# Reading an antibody interface with a bacterial L7Ae family protein

Our starting design is an antibody Fv, modelled with both variable domains resting on a bacterial ribosomal protein of the L7Ae family. Every structure and every verdict on binding here comes from computation, not experiment.

The target: MITCVGPLVRGDSVPLHELAVPYRVVGAKAVKKALEKGKVRKVFIAKDADPSVSDALLEQAVNAGVEVEWADSKVILGRACAIDRPASAAAIRNEEK

The starting design: VH: QVQLQESGPGLVKPSETLSLTCTVSGFSINSYSPHWVRQAPGKGLEWLGVIYSSGSTDYNTPFTSRLTISVDTSKNQFSLKLSSVTAADTAVYYCARSYFGALVHWGQGTLVTVSS VL: EIVLTQSPDFQSVTPKEKVTITCRASQSVRKLLHWYQQKPDQSPKLLIKHANKLESGIPSRFSGSGSGTDFTLTINSLEAEDAATYYCQQYFRGELTFGQGTKLEIK

Here is the predicted structure of the unmutated complex.
Amino acid sequence: MITCVGPLVRGDSVPLHELAVPYRVVGAKAVKKALEKGKVRKVFIAKDADPSVSDALLEQAVNAGVEVEWADSKVILGRACAIDRPASAAAIRNEEK
Amino acid sequence: QVQLQESGPGLVKPSETLSLTCTVSGFSINSYSPHWVRQAPGKGLEWLGVIYSSGSTDYNTPFTSRLTISVDTSKNQFSLKLSSVTAADTAVYYCARSYFGALVHWGQGTLVTVSS
Amino acid sequence: EIVLTQSPDFQSVTPKEKVTITCRASQSVRKLLHWYQQKPDQSPKLLIKHANKLESGIPSRFSGSGSGTDFTLTINSLEAEDAATYYCQQYFRGELTFGQGTKLEIK
């Protein structure tokens, strides 16, 4: 069993440890689908996301009873998800190993 | 069932650090985002900040250089530190928790006076 | 920054009257606007969430309406216990703001 040695991305305000899980979901479309399935524990939405995208996801998370955390930017959120692109949204699914 | 209770010194000297703790009962602090709000005597409500379950924070802009919000999950508590206080920081301080952007539960509030 | 402006700042009212308080946001908050009641020397109490959803335990004489930038809190048939200060509030993109408050007093 290998223990994580901490985050690979530093200096960002996005909580890397929460998103450093095997079952993270990246991207607004994927988050929407995950919320429809009801297996989401927490949603992250970038403060600079397109309002039409962020408003829809926020409403959907509220309706599903899922906590929302605001990430400082799409760039920071993308880095926290270990991708080389900005991300408007991400989510953590209910824990599975 | 859900209760929040502020505690800390009621009197703080100018230039010192105001320090308050909110003790939570009836739920796990990891379930909701804790907020601090204050109200100067005779004035309106002023939001100070929030701490997320991740440990990340958002602070109201005027306070970003002086404010620290932290959480201790083992004690089911979260805390406020406001440095370099002046008489303008005299207020009733409330802890609260949000659920989908609404502040659904509030503490009773504690008056903190900044005076020599 | 989203600024919430309430109207009126103060109103002297008679029991049994219908009372209307407005809140205008400087930019759209969709339906993500909430209303609080604060009686003297008490903590604020959530009345209405998401523009029009009455919180559990709140009397049905309270109602809310609106979306976007214009919101209204209505008290149908005011009771003496409703004398208080009322606040609107929004929380969007990590910024939470309150309106300046509306104080209701009984004539």
């Amino acid at each position: 069993m290998i223990t994580c040695v901490g985050p690979l991305v530093r200096g960002d305000s996005v909580p890397l440890h929460e998103l450093a899980v095997p079952y993270r979901v990246v991207g607004a479309k994927a988050v929407k689908k995950a919320l429809e399935k009801g297996k989401v524990r927490k949603v992250f939405i970038a403060k600079d996301a397109d309002p039409s995208v962020s408003d829809a996801l926020l409403e959907q998370a509220v309706n599903a009873g899922v906590e929302v955390e605001w990430a400082d930017s799409k760039v920071i959120l993308g880095r926290a998800c270990a991708i080389d692109r900005p991300a408007s949204a991400a989510a953590i699914r209910n824990e599975e190993k | 069932q859900v209760q929040l209770q502020e505690s800390g010194p009621g009197l703080v000297k100018p230039s010192e650090t105001l320090s308050l703790t909110c003790t939570v009962s009836g739920f796990s602090i990891n379930s909701y985002s804790p907020h601090w709000v204050r109200q100067a005597p005779g004035k309106g409500l002023e939001w100070l900040g929030v701490i997320y379950s991740s440990g990340s924070t958002d602070y109201n802009t005027p306070f970003t250089s002086r404010l620290t919000i932290s959480v201790d999950t083992s004690k089911n508590q979260f805390s406020l530190k406001l440095s370099s206080v002046t008489a303008a920081d005299t207020a009733v301080y409330y802890c609260a928790r949000s659920y989908f952007g609404a502040l659904v539960h509030w503490g009773q509030g504690t008056l903190v006076t900044v005076s020599s | 920054e989203i600024v919430l402006t309430q109207s009126p700042d103060f109103q002297s009212v008679t029991p049994k009257e219908k009372v209307t308080i407005t809140c205008r946001a400087s930019q759209s908050v969709r339906k993500l606007l909430h209303w609080y009641q604060q009686k003297p020397d008490q903590s604020p109490k959530l009345l209405i969430k998401h523009a029009n959803k009455l919180e559990s335990g709140i009397p049905s004489r309270f109602s809310g309406s609106g979306s976007g930038t214009d919101f209204t809190l209505t008290i149908n048939s005011l009771e003496a216990e409703d004398a208080a200060t009322y606040y609107c509030q929004q929380y969007f993109r990590g910024e939470l703001t309150f309106g300046q408050g509306t104080k209701l007093e009984i004539k």

Numbering runs sequentially along each chain, without an antibody scheme. Binder residues carry VH or VL, and unprefixed residues are the target's.

VH faces a largely acidic surface. VH S33 hydrogen-bonds to E67, VH S53 to E18 and K42, and VH S54 to E69, while VH F100 lies against V62, G65 and V66. VL covers the helix bearing D55 and L58, and VL R93 reaches the loop around K47. We compare each variant with the running best, initially this design.

## VH N30D and VL R30K

VH N30 only grazes E67, while VL R30 forms a salt bridge with D55. The predicted effect of mutating both is essentially none, so neither mutation stays. The aspartate finds no stable partner, and the lysine rests against D55 and E59 without the bridge. That bridge may be dispensable, perhaps because VL R93 now pairs with D55.

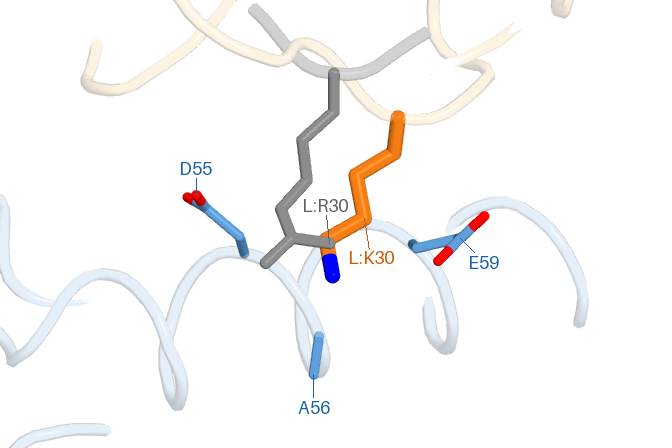
VL R30K beside D55 and E59, with the old side chain gray, the new one orange and target residues blue. These views use one predicted model apiece and draw its polar contacts as dashes; the text follows the consensus of the predictions, so the two can differ.

## VH S33A

This mutation removes the hydroxyl of a serine that hydrogen-bonds to E67. The design ends up with worse predicted binding, and we keep serine. No reliable pose emerges, but alanine plausibly offers too little reach or polarity to engage this patch.

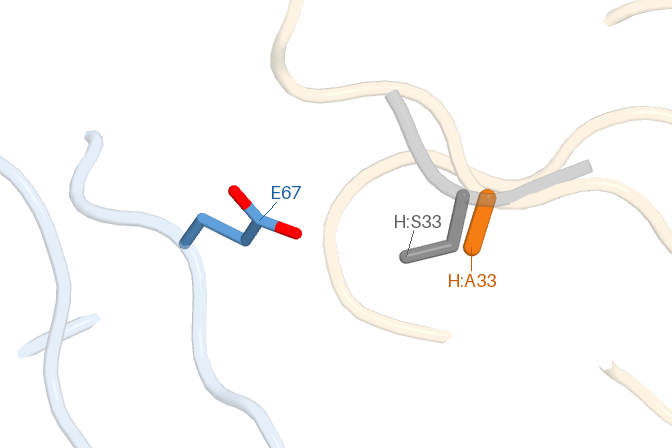
VH S33A beside target E67.

## VL F92Y and VL R93K

VL F92 lies against D55, L58 and W70. VL R93 touches W70 and hydrogen-bonds to S54 and the backbone of K47 and A49. Versus the running best, this variant is predicted to be an equally good binder, and we leave it aside. Tyrosine adds a hydrogen bond to D55, while lysine retains W70 and the K47 backbone. Lysine may be a passable substitute, although the tyrosine could be masking a loss.

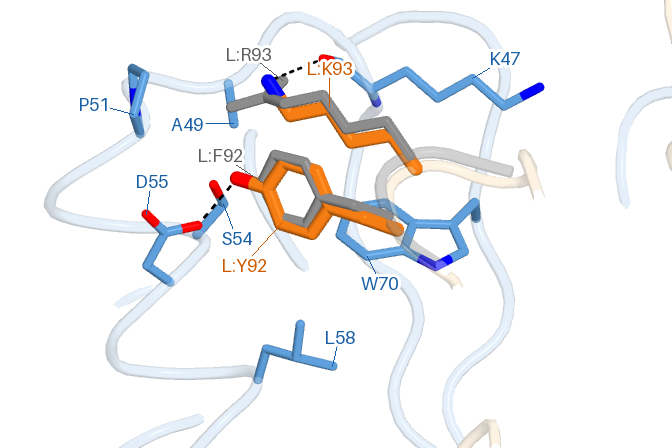
VL F92Y and VL R93K among K47, S54, D55, L58 and W70.

## VL R93G

Now we remove the side chain that spans the K47 loop, S54 and W70. The variant is expected to associate less readily than the running best, so arginine stays. Its placement is uncertain; lost contacts and a more flexible loop are both plausible causes.

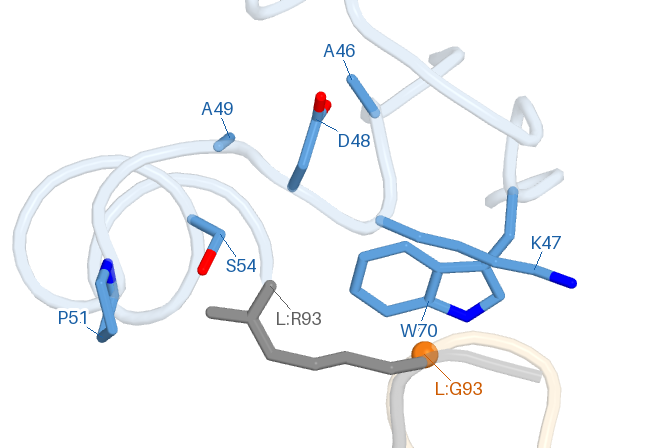
VL R93G with K47, A49, S54 and W70.

## VL R30L

Here leucine replaces the arginine paired with D55. If tested, this variant is predicted to come out ahead, and it becomes the running best. Leucine lies against D55 and E59. Elsewhere, VL R93 gains a salt bridge to D55 and the VH F100 backbone bonds to E67, though VL F92 leaves W70. Lysine touched the same helix residues without benefit in its double variant, so leucine's compact, nonpolar shape may fit their side-chain carbons better.

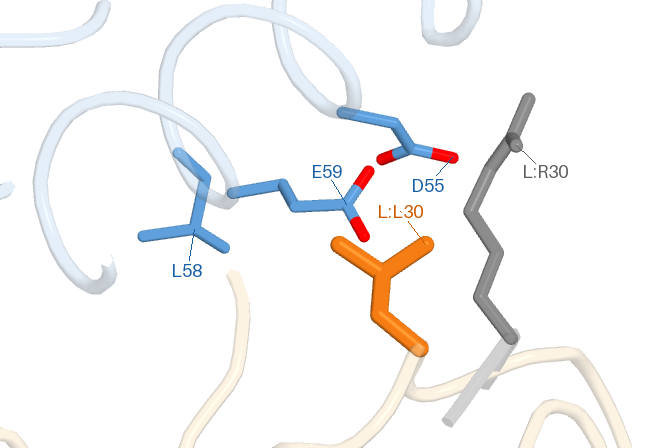
VL R30L against D55, L58 and E59.

## VL R93Q

In this background, VL R93 bonds to S54, pairs with D55 and leans on W70. With glutamine, the predicted direction for binding is downward, and we retain arginine. Only the W70 contact survives, and VH F100 loses its backbone bond to E67. A shorter, neutral side chain apparently cannot do the same polar work.

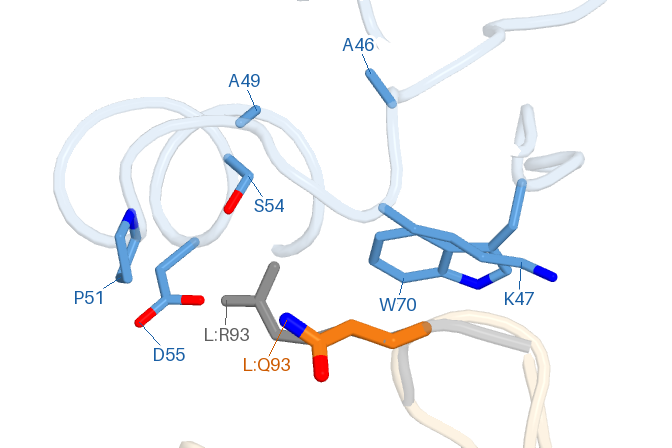
VL R93Q near S54, D55 and W70.

## VL R93I

Next, isoleucine takes that arginine's place beside S54, D55 and W70. The design ends up binding far worse in the prediction, and the mutation is dropped. We have no dependable pose, but a branched hydrocarbon can supply neither hydrogen bonds nor charge, which probably matters here.

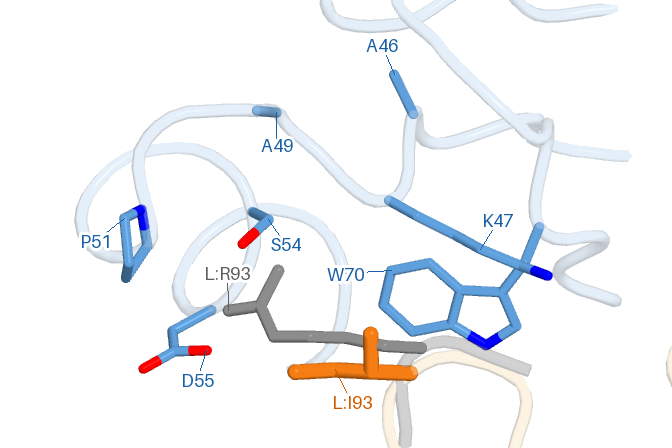
VL R93I with K47, S54, D55 and W70.

## VL Y91F

VL Y91 just brushes W70, and this mutation removes its hydroxyl. Against the running best, we expect an equally good binder, so tyrosine remains. Phenylalanine makes no lasting contact, suggesting that the hydroxyl contributes little.

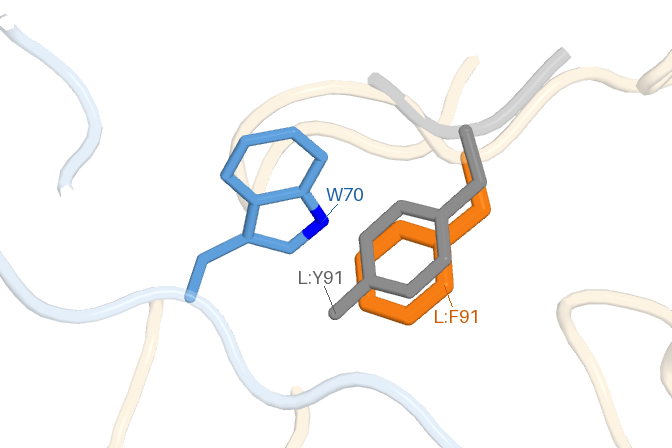
VL Y91F beside target W70.

## VH S56R and VL G94P

Both original residues touch lightly: VH S56 at V14, P15 and E69, and VL G94 at K47 and W70. The variant is modelled to associate far less readily, and neither mutation continues. It has no trustworthy pose. Arginine might crowd the interface, or proline might distort the loop carrying VL R93, but we cannot separate them.

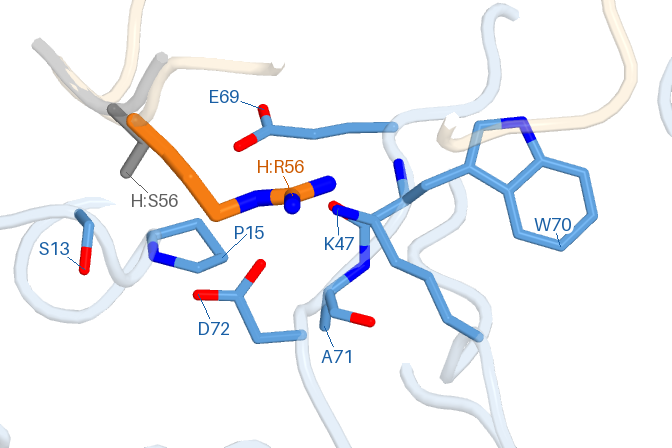
VH S56R, laid onto the earlier design's pose, near P15, E69, W70 and D72.

## VH S33Y

In the running best, VH S33 no longer holds a steady contact. Put to the test, the tyrosine variant is predicted to come out far ahead, and we carry it forward. Tyrosine lies along E67 and V68 and hydrogen-bonds to the V68 backbone. It probably fills space that serine and alanine leave open, outweighing the bond VL R93 loses to S54.

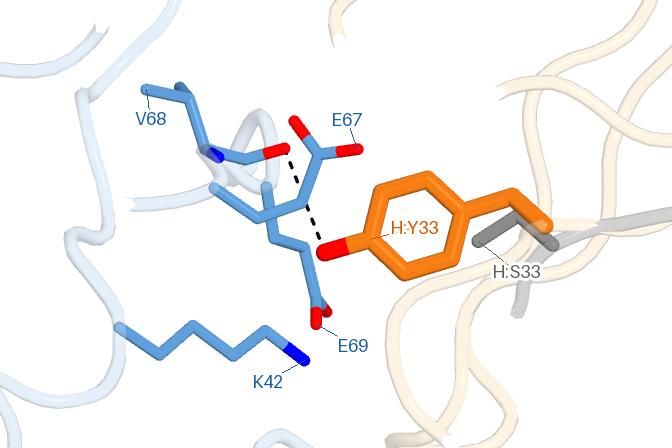
VH S33Y with K42, E67, V68 and E69.

## VH Y59H and VL G94Q

VH Y59 has no regular target partner, and VL G94 skims K47 and W70. Predicted binding moves sharply downward, so we discard both mutations. Glutamine meets K47, histidine remains unengaged, and the pose shifts, with VH Y33 trading its V68 backbone bond for one to E67. Added bulk at VL 94 may be responsible, though neither mutation is tried alone.

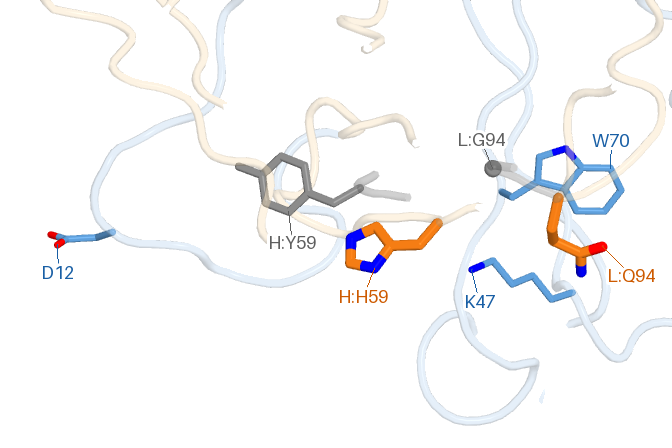
VL G94Q and VH Y59H with D12, K47 and W70.

## VL R93D

This mutation reverses the charge of the arginine that pairs with D55 and rests on W70. The design ends up with much worse computed binding, and arginine stays. No convincing pose forms, but repulsion from D55 and lost reach are reasonable explanations.

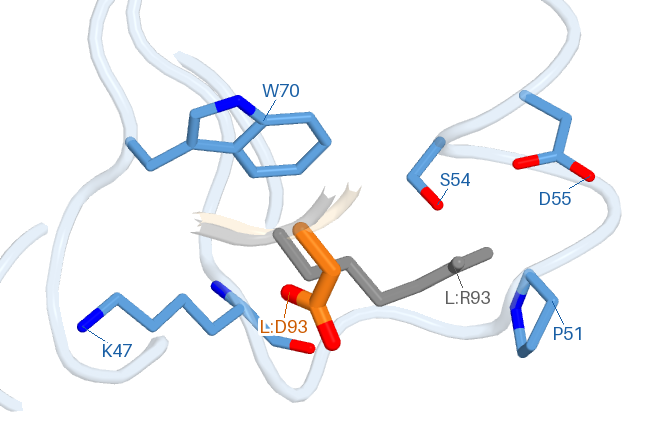
VL R93D, laid onto the earlier design's pose, near K47, D55 and W70.

## VH S54T

VH S54 hydrogen-bonds to E69 and, through its backbone, to H17. Threonine adds just a methyl group. Versus the running best, this is predicted to be a far weaker binder, and we keep serine. Threonine touches L16 and H17 without either bond, and VH Y33 loses its bond to V68. The branch probably disturbs a close polar fit, despite some contacts gained by VL.

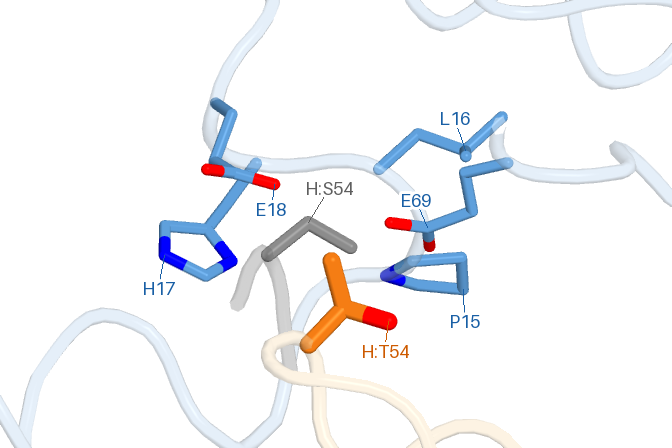
VH S54T among L16, H17, E18 and E69.

## VH F100L and VL F92H

VH F100 covers G65, V66 and E67, with a backbone bond to E67, while VL F92 touches L58. This variant is expected to associate more readily, and it becomes the running best. Leucine preserves those loop contacts and adds V62, and histidine hydrogen-bonds to D55. VL R93 exchanges its D55 bridge for bonds to the K47 and A49 backbone, and VL H50 meets V62. A snugger fit or better polar pairing could explain the gain, so neither mutation gets sole credit.

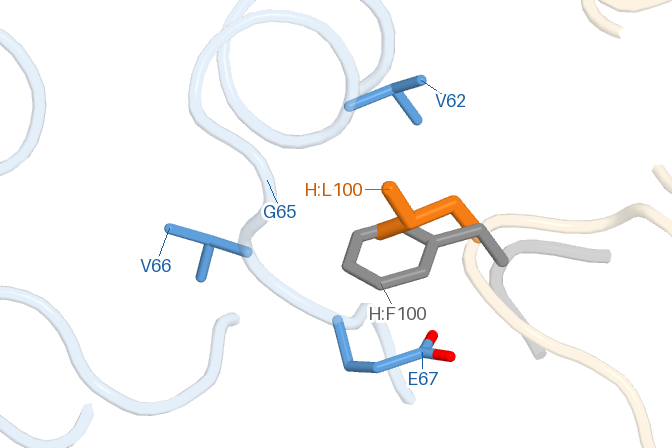
VH F100L against V62, G65, V66 and E67.

## VL Y91F in the updated background

VL Y91 now sits properly against W70, so does its hydroxyl matter? The phenylalanine variant is predicted to come out level with the running best, and tyrosine stays. The new ring only grazes W70, suggesting that this contact carries little weight.

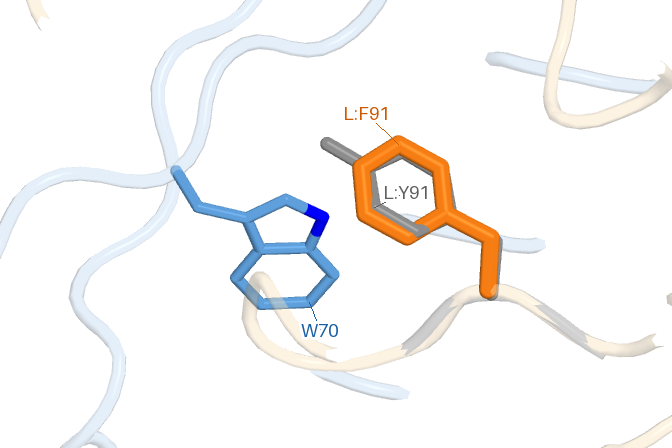
VL Y91F next to target W70.

## VH D58Y and VL R93L

VH D58 forms a salt bridge with K47 but sits near the like-charged D72. VL R93 touches W70 and bonds to S54 and the backbone of A46, K47 and A49. The predicted direction for binding is steeply downward, and neither mutation is kept. Tyrosine contacts K47 and bonds to the W70 and D72 backbone, leucine retains only W70, and the pose shifts. Losing arginine is the likelier cause, given the other VL 93 variants, but the tyrosine's own effect is unknown.

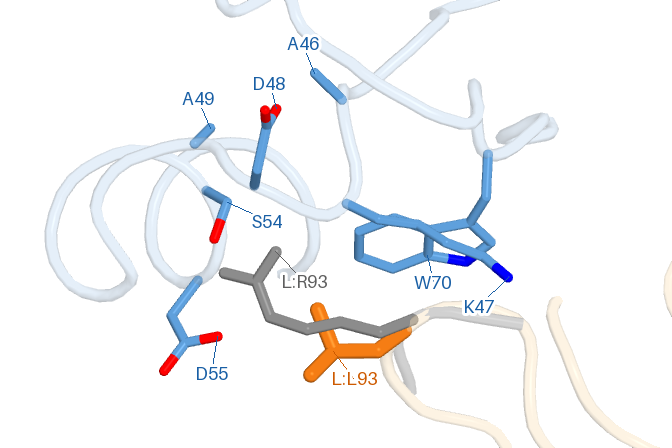
VL R93L with A46, K47, A49, S54 and W70.

## VH S33Y, VH F100L, VL R30L and VL F92H together

The best design in the series carries these mutations. It is predicted to bind far better than the start, with a confidently modelled interface.

Its sequence: VH: QVQLQESGPGLVKPSETLSLTCTVSGFSINSYYPHWVRQAPGKGLEWLGVIYSSGSTDYNTPFTSRLTISVDTSKNQFSLKLSSVTAADTAVYYCARSYLGALVHWGQGTLVTVSS VL: EIVLTQSPDFQSVTPKEKVTITCRASQSVLKLLHWYQQKPDQSPKLLIKHANKLESGIPSRFSGSGSGTDFTLTINSLEAEDAATYYCQQYHRGELTFGQGTKLEIK

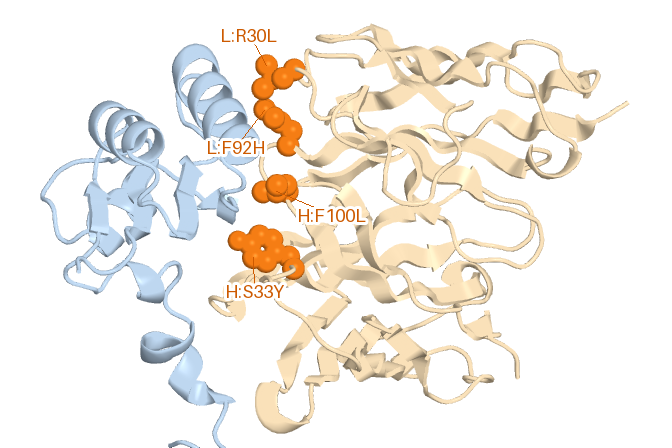
The whole final complex, with the target pale blue, the binder pale orange and side chains that differ from the start as orange spheres.

So what does this target want? On VH, the predictions favor tyrosine at VH 33, reaching the V68 backbone, and small polar residues at VH 53 and VH 54 facing E18, K42 and E69. A hydrophobic side chain at VH 100 covers V62 and the adjoining loop, with leucine favored in combination with histidine at VL 92.

On VL, they favor leucine at VL 30 against the helix, even though its partners are acidic. VL 93 calls for a long, positive hydrogen-bond donor that reaches the K47 loop while lying on W70. Arginine is the best-supported choice, with lysine tolerated alongside VL F92Y. VL 91 accepts tyrosine or phenylalanine.

The predictions argue against neutral or acidic residues at VL 93, alanine at VH 33 and threonine at VH 54. More tentatively, since the evidence comes from paired mutations, they favor leaving VL G94 alone.